The target is a dinitrogenase iron-molybdenum cofactor biosynthesis domain-containing protein from Eubacteriales.

Target sequence: MKPRIAVASSDGKVVNKHFGNTNKFLVFEVDNKGVNFIEVRDATPCCSFGEHSEISLKKTIELISDCKAVVASQIGGGAAEMLAQKGIRAFIERDFIPEALNRVISSNRFKYLLKKLEKEIT

Starting minibinder: QTLEELRDEMAERYKRQGLSPKYVEKSIKFARNNIKSIEALRLYVKVVFGSASPSLKERLLNY

In silico complex, binder last:
Amino acid sequence: MKPRIAVASSDGKVVNKHFGNTNKFLVFEVDNKGVNFIEVRDATPCCSFGEHSEISLKKTIELISDCKAVVASQIGGGAAEMLAQKGIRAFIERDFIPEALNRVISSNRFKYLLKKLEKEIT
Amino acid sequence: QTLEELRDEMAERYKRQGLSPKYVEKSIKFARNNIKSIEALRLYVKVVFGSASPSLKERLLNY
Repeated sequence: MKPRIAVASSDGKVVNKHFGNTNKFLVFEVDNKGVNFIEVRDATPCCSFGEHSEISLKKTIELISDCKAVVASQIGGGAAEMLAQKGIRAFIERDFIPEALNRVISSNRFKYLLKKLEKEIT
Repeated sequence: QTLEELRDEMAERYKRQGLSPKYVEKSIKFARNNIKSIEALRLYVKVVFGSASPSLKERLLNY
């Protein structure tokens, strides 16, 4: 019901991890007052070679499949396509998490996503 | 431990990390406004103080 946002961060302070290489997602829920922190989900970074295999990306996307948006410091084109196919809007931010979240929830891209979700329910 | 006591502890720990006063103030406001239960705040505190991270300046410069 309330949209969720996953934030790729190793320290809970800065959006500092690439989507496929993050060990953590901080999950937030959006309401009429802003965002509320829900939990941390532990992710397994892509293989030991530092590459983002399609299998490991699918596992990471599945981990956040209940989210409508993801925020990371970088998202490769393949990962962005896979996220879009799952209905997860990708945002690239390299800032303190509170600032990044404020920009995301205020953006036309996110507001359009919320409107689209409302139409799908109706 | 009360939610406010944990918030005060968080503020002191941020100050000990050598983070700028501006960031500390913003971080405390964020926690008060966006982390609504003591259970959620405990999870958040564990992340922000449980990781071995480079300084915030170094991390921003290394993107």

Every structure and binding effect described here is predicted by computation, not measured.

## Variant 1

Problem: What does F30->W do in the binder's second helix?

Solution: It brings a large predicted loss. F30 rests against target F28, P98 and L101, a hydrophobic patch suited to an aromatic ring. With W30, no reliable binding arrangement emerges. The larger ring may fit poorly in this version of the binder.

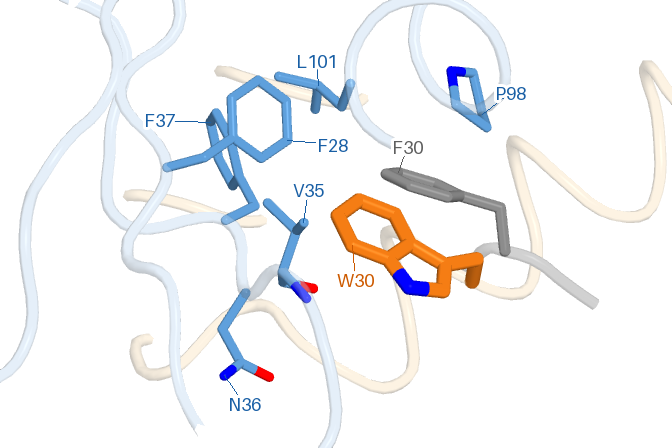
F30->W near target F28, P98 and L101, with the old side chain gray, the new one orange and target residues blue. These views use one predicted model apiece and draw its polar contacts as dashes; the text follows the consensus of the predictions, so the two can differ.

## Variant 2

Problem: How does K26->R fare in the same helix?

Solution: The swap is computed to be favorable and becomes the baseline. Both K26 and R26 form a salt bridge with target E99. Arginine's broad, charged tip may engage that carboxylate better, though the contacts alone do not explain the gain.

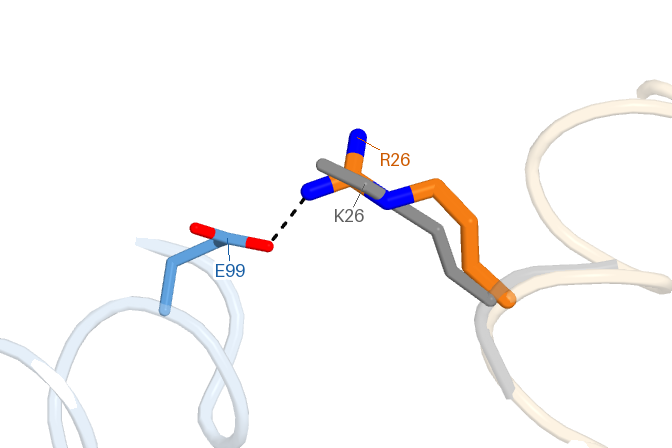
K26->R beside target E99.

## Variant 3

Problem: With R26 in place, what does F30->W do?

Solution: The variant is predicted to bind much more weakly. F30's contacts with target F28, P98 and L101 again give way to an uncertain complex, so R26 is not enough to accommodate tryptophan.

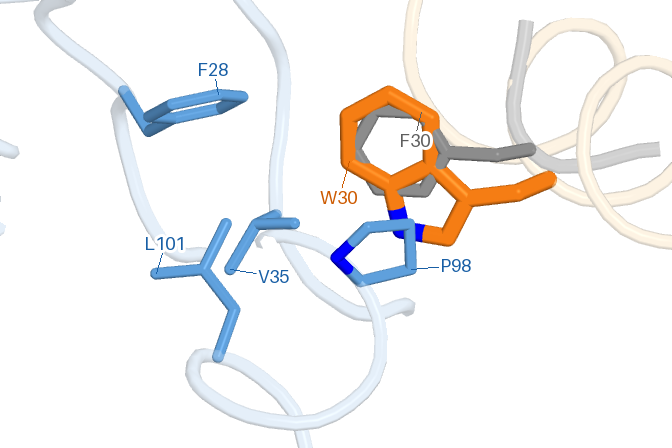
F30->W near target F28, V35, P98 and L101.

## Variant 4

Problem: What happens with F30->W/R32->K, both in helix 2?

Solution: The pair is expected to hurt greatly. W30 touches target F28 and P98 but lacks F30's contact with L101. Position 32 has no lasting target contact either way. The earlier results point toward W30, although this variant does not separate the swaps.

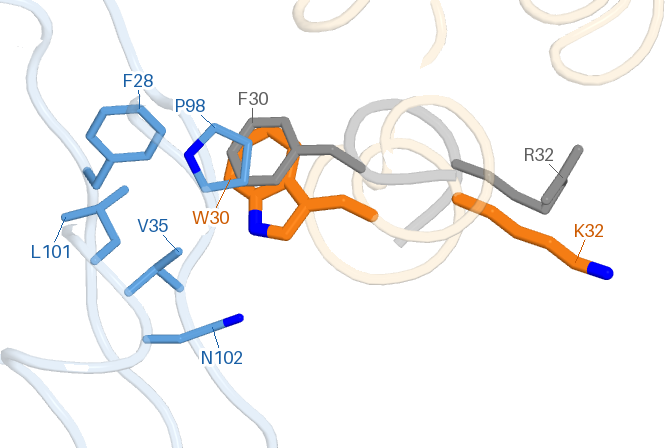
F30->W/R32->K, with target F28, P98, L101 and N102.

## Variant 5

Problem: How does R16->K/F30->W/K46->M, spanning three helices, compare with the baseline?

Solution: It is computed to be strongly unfavorable. Neither R16 nor K46 holds the target steadily, whereas F30 occupies the hydrophobic patch. The variant has no dependable placement, much as with W30 alone.

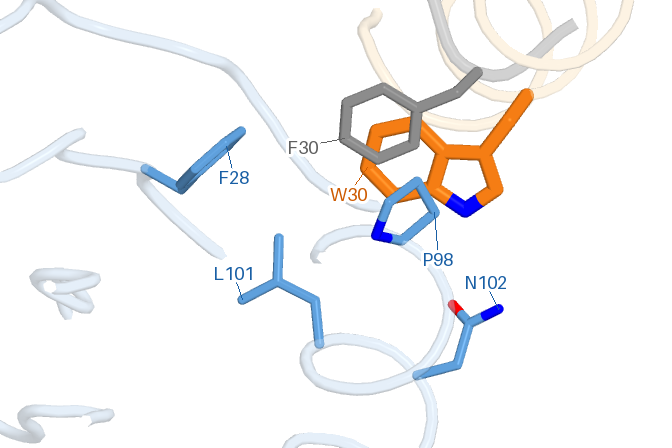
F30->W near target F28, P98, L101 and N102.

## Variant 6

Problem: What follows from L19->E/K36->S/A40->L, in two loops and helix 3?

Solution: A predicted loss follows. E19 gains a salt bridge with target K13, and L40 extends A40's contact with target F37 to I38. S36 gives up K36's glancing touch on target N36.

Binder Q17 gains a hydrogen bond to target K13, while binder L43 and L56 reach target V40 and F96, respectively. However, the backbone of binder V48 loses its hydrogen bond to K13. More contacts need not mean a better fit, and no single swap can be blamed.

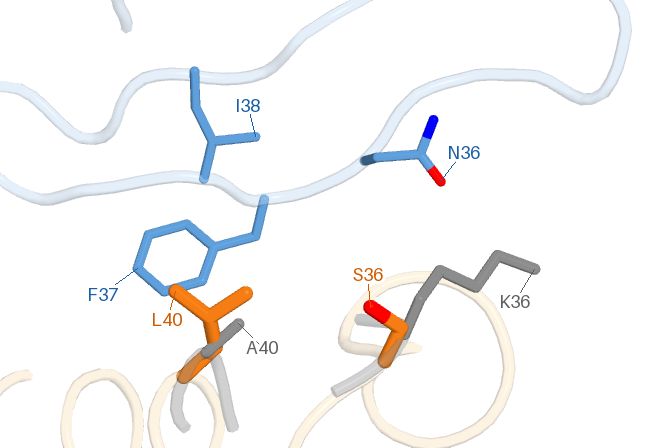
A40->L/K36->S beside target N36, F37 and I38.

## Variant 7

Problem: What is the effect of F30->D/L43->Y, in helices 2 and 3?

Solution: The combination is predicted to be very harmful, and the binder cannot be placed reliably. Aspartate would put a charge against hydrophobic target F28, P98 and L101. Tyrosine adds bulk where L43 only grazes target F37 and I38. Either could contribute.

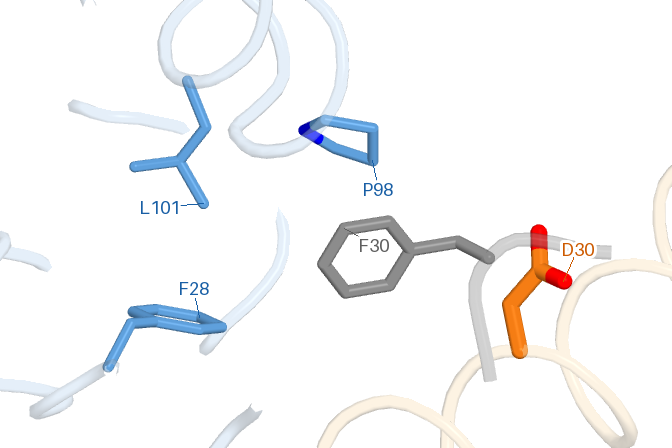
F30->D laid onto the baseline's pose, with target F28, P98 and L101.

## Variant 8

Problem: How does Q17->Y/N34->L/A40->I fare across the first three helices?

Solution: The result is a large predicted loss, with no trustworthy complex. In the baseline, Q17 brushes target K13 and A40 meets target F37. N34 hydrogen-bonds to the backbone of target V35, and its own backbone bonds to that of F37. Leucine's side chain cannot hydrogen-bond, which is one plausible cause.

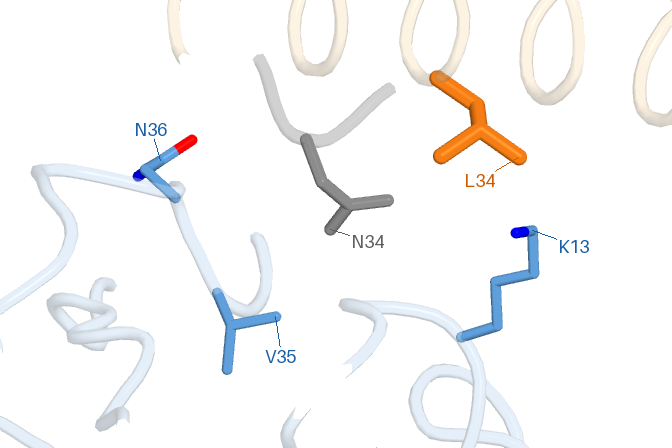
N34->L laid onto the baseline's pose, with target K13, V35 and N36.

## Variant 9

Problem: What does the charge reversal E39->K do in helix 3?

Solution: It is expected to hurt badly, leaving the binding arrangement unresolved. Binder E39 has no steady partner on the target, so the contacts do not explain this result.

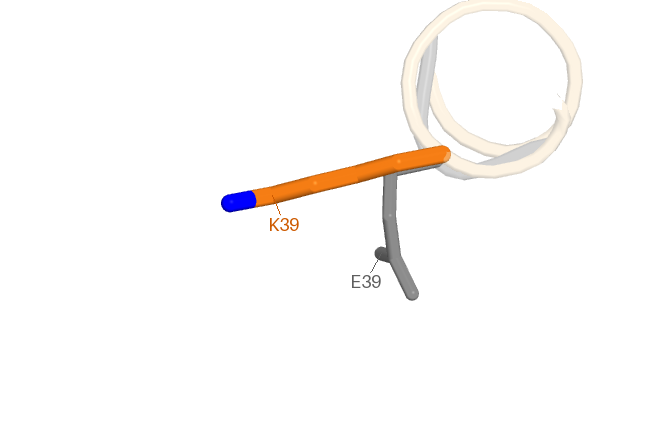
E39->K, with no target residue close enough to draw.

## Variant 10

Problem: How does F30->M/N33->S in helix 2 compare?

Solution: Much weaker binding is predicted, with no settled placement. N33 only skims target N36, while F30 lies against target F28, P98 and L101. Methionine is hydrophobic but may lack the flat surface this patch suits. Its effect is not separated from serine's.

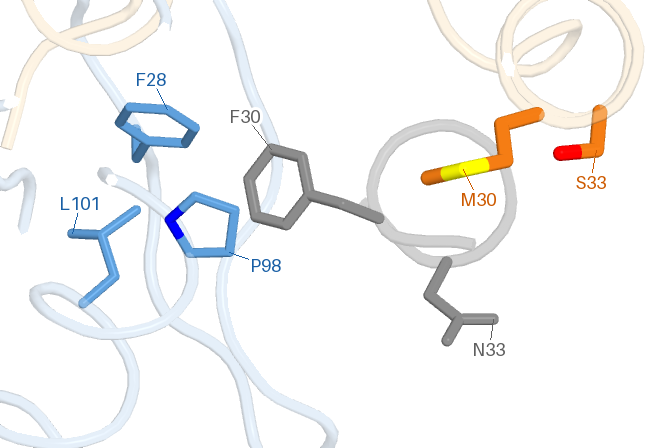
F30->M/N33->S laid onto the baseline's pose, with target F28, P98 and L101.

## Variant 11

Problem: What comes of E25->R/F30->W/R59->K, in helices 2 and 4?

Solution: The set is computed to be highly unfavorable, and the complex is uncertain. Of the original residues, only F30 steadily contacts the target. W30 alone gives a similar result on this baseline, so little can be inferred about its companions.

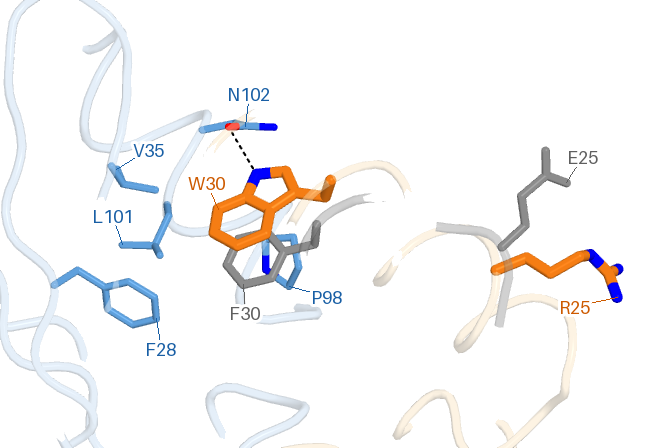
F30->W/E25->R, with target F28, V35, P98 and L101.

## Variant 12

Problem: What does L19->K/K29->R do, in the first loop and helix 2?

Solution: The variant is predicted to bind more tightly and becomes the baseline. Neither position steadily contacts the target before or after, suggesting an indirect effect.

Binder S27 gains a hydrogen bond to target K13, and binder Y44 settles against target G12. Meanwhile, binder Y23 leaves target F96, N34 loses its packing against target V35, and V48 loses its backbone bond to K13. That last bond also disappears in variant 6, so its absence cannot by itself decide the outcome.

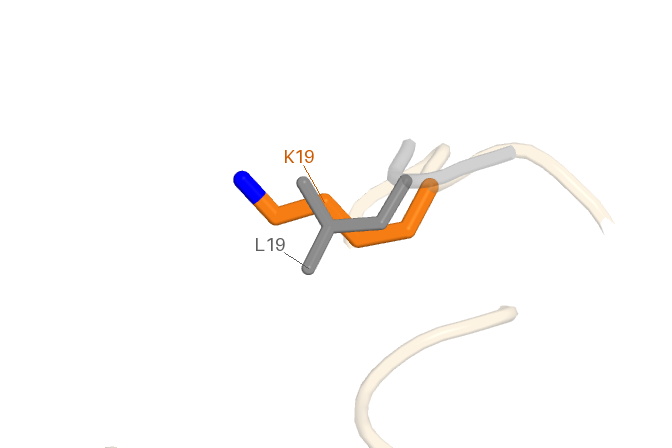
L19->K with the old binder laid onto the new pose and no target residue close enough to draw.

## Variant 13

Problem: How does F30->Y/N33->E/L43->I fare in helices 2 and 3?

Solution: It is predicted to be very harmful and yields no credible placement. In this baseline, F30 meets target F28 and P98, N33 grazes target V35 and N36, and L43 touches target F37 and E39. The added hydroxyl, negative charge or altered branching could each disturb the fit.

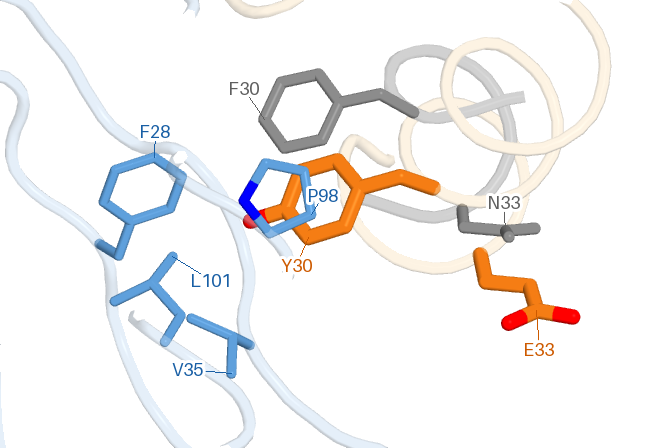
F30->Y/N33->E, with target F28, V35, P98 and L101.

## Variant 14

Problem: What is the outcome of L3->M/F30->W/L43->A, across the first three helices?

Solution: This is a predicted gain, and all three swaps enter the baseline. W30 keeps F30's contacts with target F28 and P98. A43 retains target F37 but releases target E39, and position 3 still has no steady target contact.

The binder shifts, bringing its V47 against target G12 and K24. Binder Y23 and S27 lose their contacts with target K13, and Y44 loses its hydrogen bond to the backbone of G12. Shrinking residue 43 may allow a position that accommodates tryptophan, but M3 and the inherited K19 and R29 could also matter.

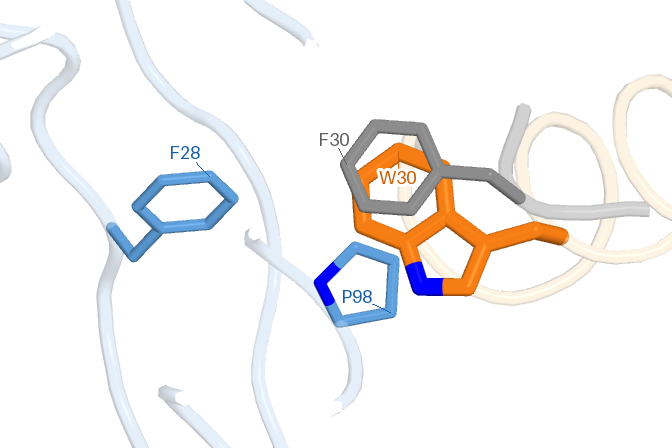
F30->W beside target F28 and P98.

## Variant 15

Problem: What happens with Y14->R/N34->M, in helices 1 and 2?

Solution: A large loss is predicted, with the binder's position left in doubt. Y14 only brushes target K13, whereas N34 bonds to the backbones of target V35 and F37. Like leucine, methionine lacks asparagine's side-chain amide, which may matter here, although R14 could share the blame.

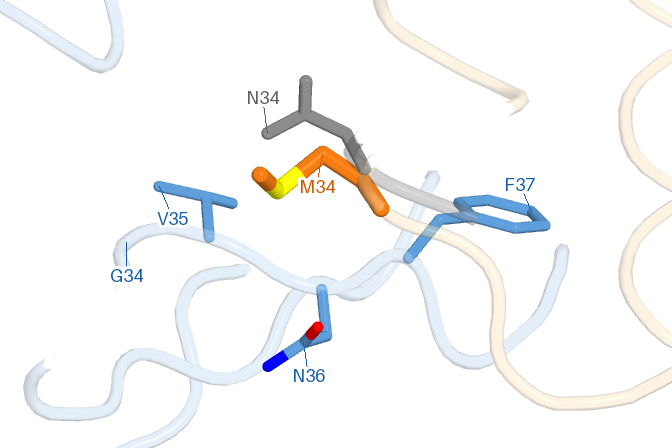
N34->M beside target G34, V35, N36 and F37.

## Variant 16

Problem: How does N34->L/V47->W fare in helices 2 and 3?

Solution: The pair is computed to be strongly unfavorable, and no convincing complex forms. L34 removes the amide that bonds to target V35. Tryptophan may also crowd the space where V47 nestles against target G12, K24 and V40.

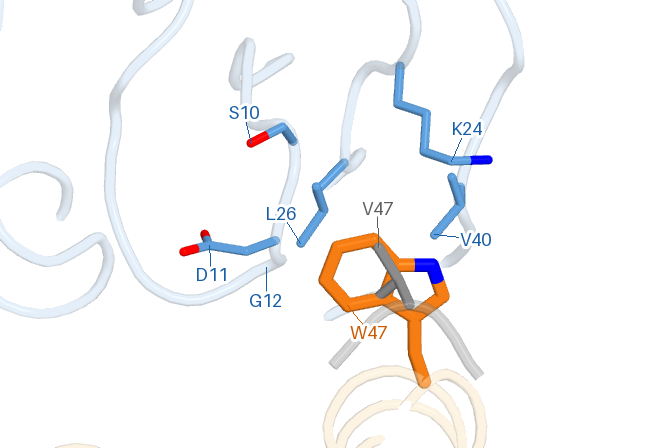
V47->W among target S10, D11, G12, K24, L26 and V40.

## Variant 17

Problem: What does E25->R do on its own in helix 2?

Solution: It is predicted to be harmless, with no clear gain, so the baseline stays. The binder shifts, but neither side chain steadily engages the target, consistent with a tolerant position.

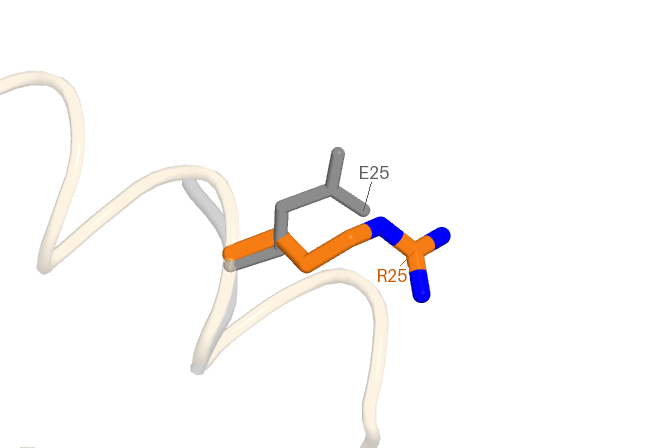
E25->R, with no target residue close enough to draw.

## What the target favors

The best design is variant 14, which carries L3->M/L19->K/K26->R/K29->R/F30->W/L43->A. It has a confidently modelled interface and a large predicted gain over the start.

Final minibinder: QTMEELRDEMAERYKRQGKSPKYVERSIRWARNNIKSIEALRAYVKVVFGSASPSLKERLLNY

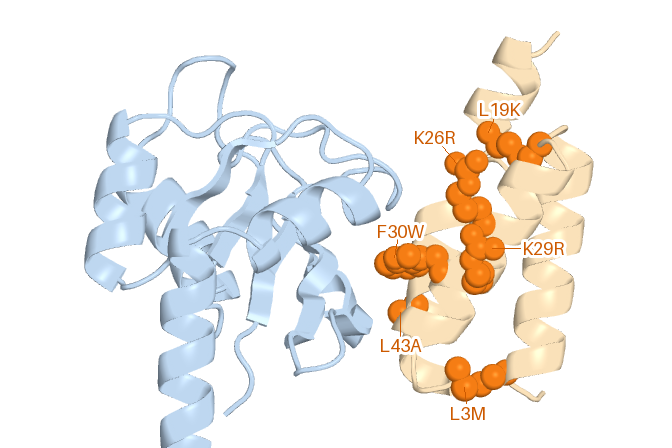
The final complex, with the target pale blue, the binder pale orange and side chains that differ from the start as orange spheres.

The predictions favor an aromatic ring at binder position 30, against target F28 and P98. Phenylalanine serves in the earlier baselines, while tryptophan comes out ahead only alongside M3 and A43. They also favor keeping N34, which bonds to the backbones of target V35 and F37.

Binder I35, A40, A43 and Y44 surround target F37 with hydrophobic surface. Compact V47 meets target G12, K24 and V40, and V48 meets G12 and K13.

Charge is harder to read. R26 is predicted to help when introduced, but its salt bridge with target E99 is not among the final contacts, and K19 ends up near the like charge of target K13.

The predictions argue against E39->K and against replacing N34 with a hydrophobic residue. They also caution against D, M or Y at position 30 and added bulk at 40, 43 or 47. Apart from E39->K, these warnings rest on combined swaps and are less certain.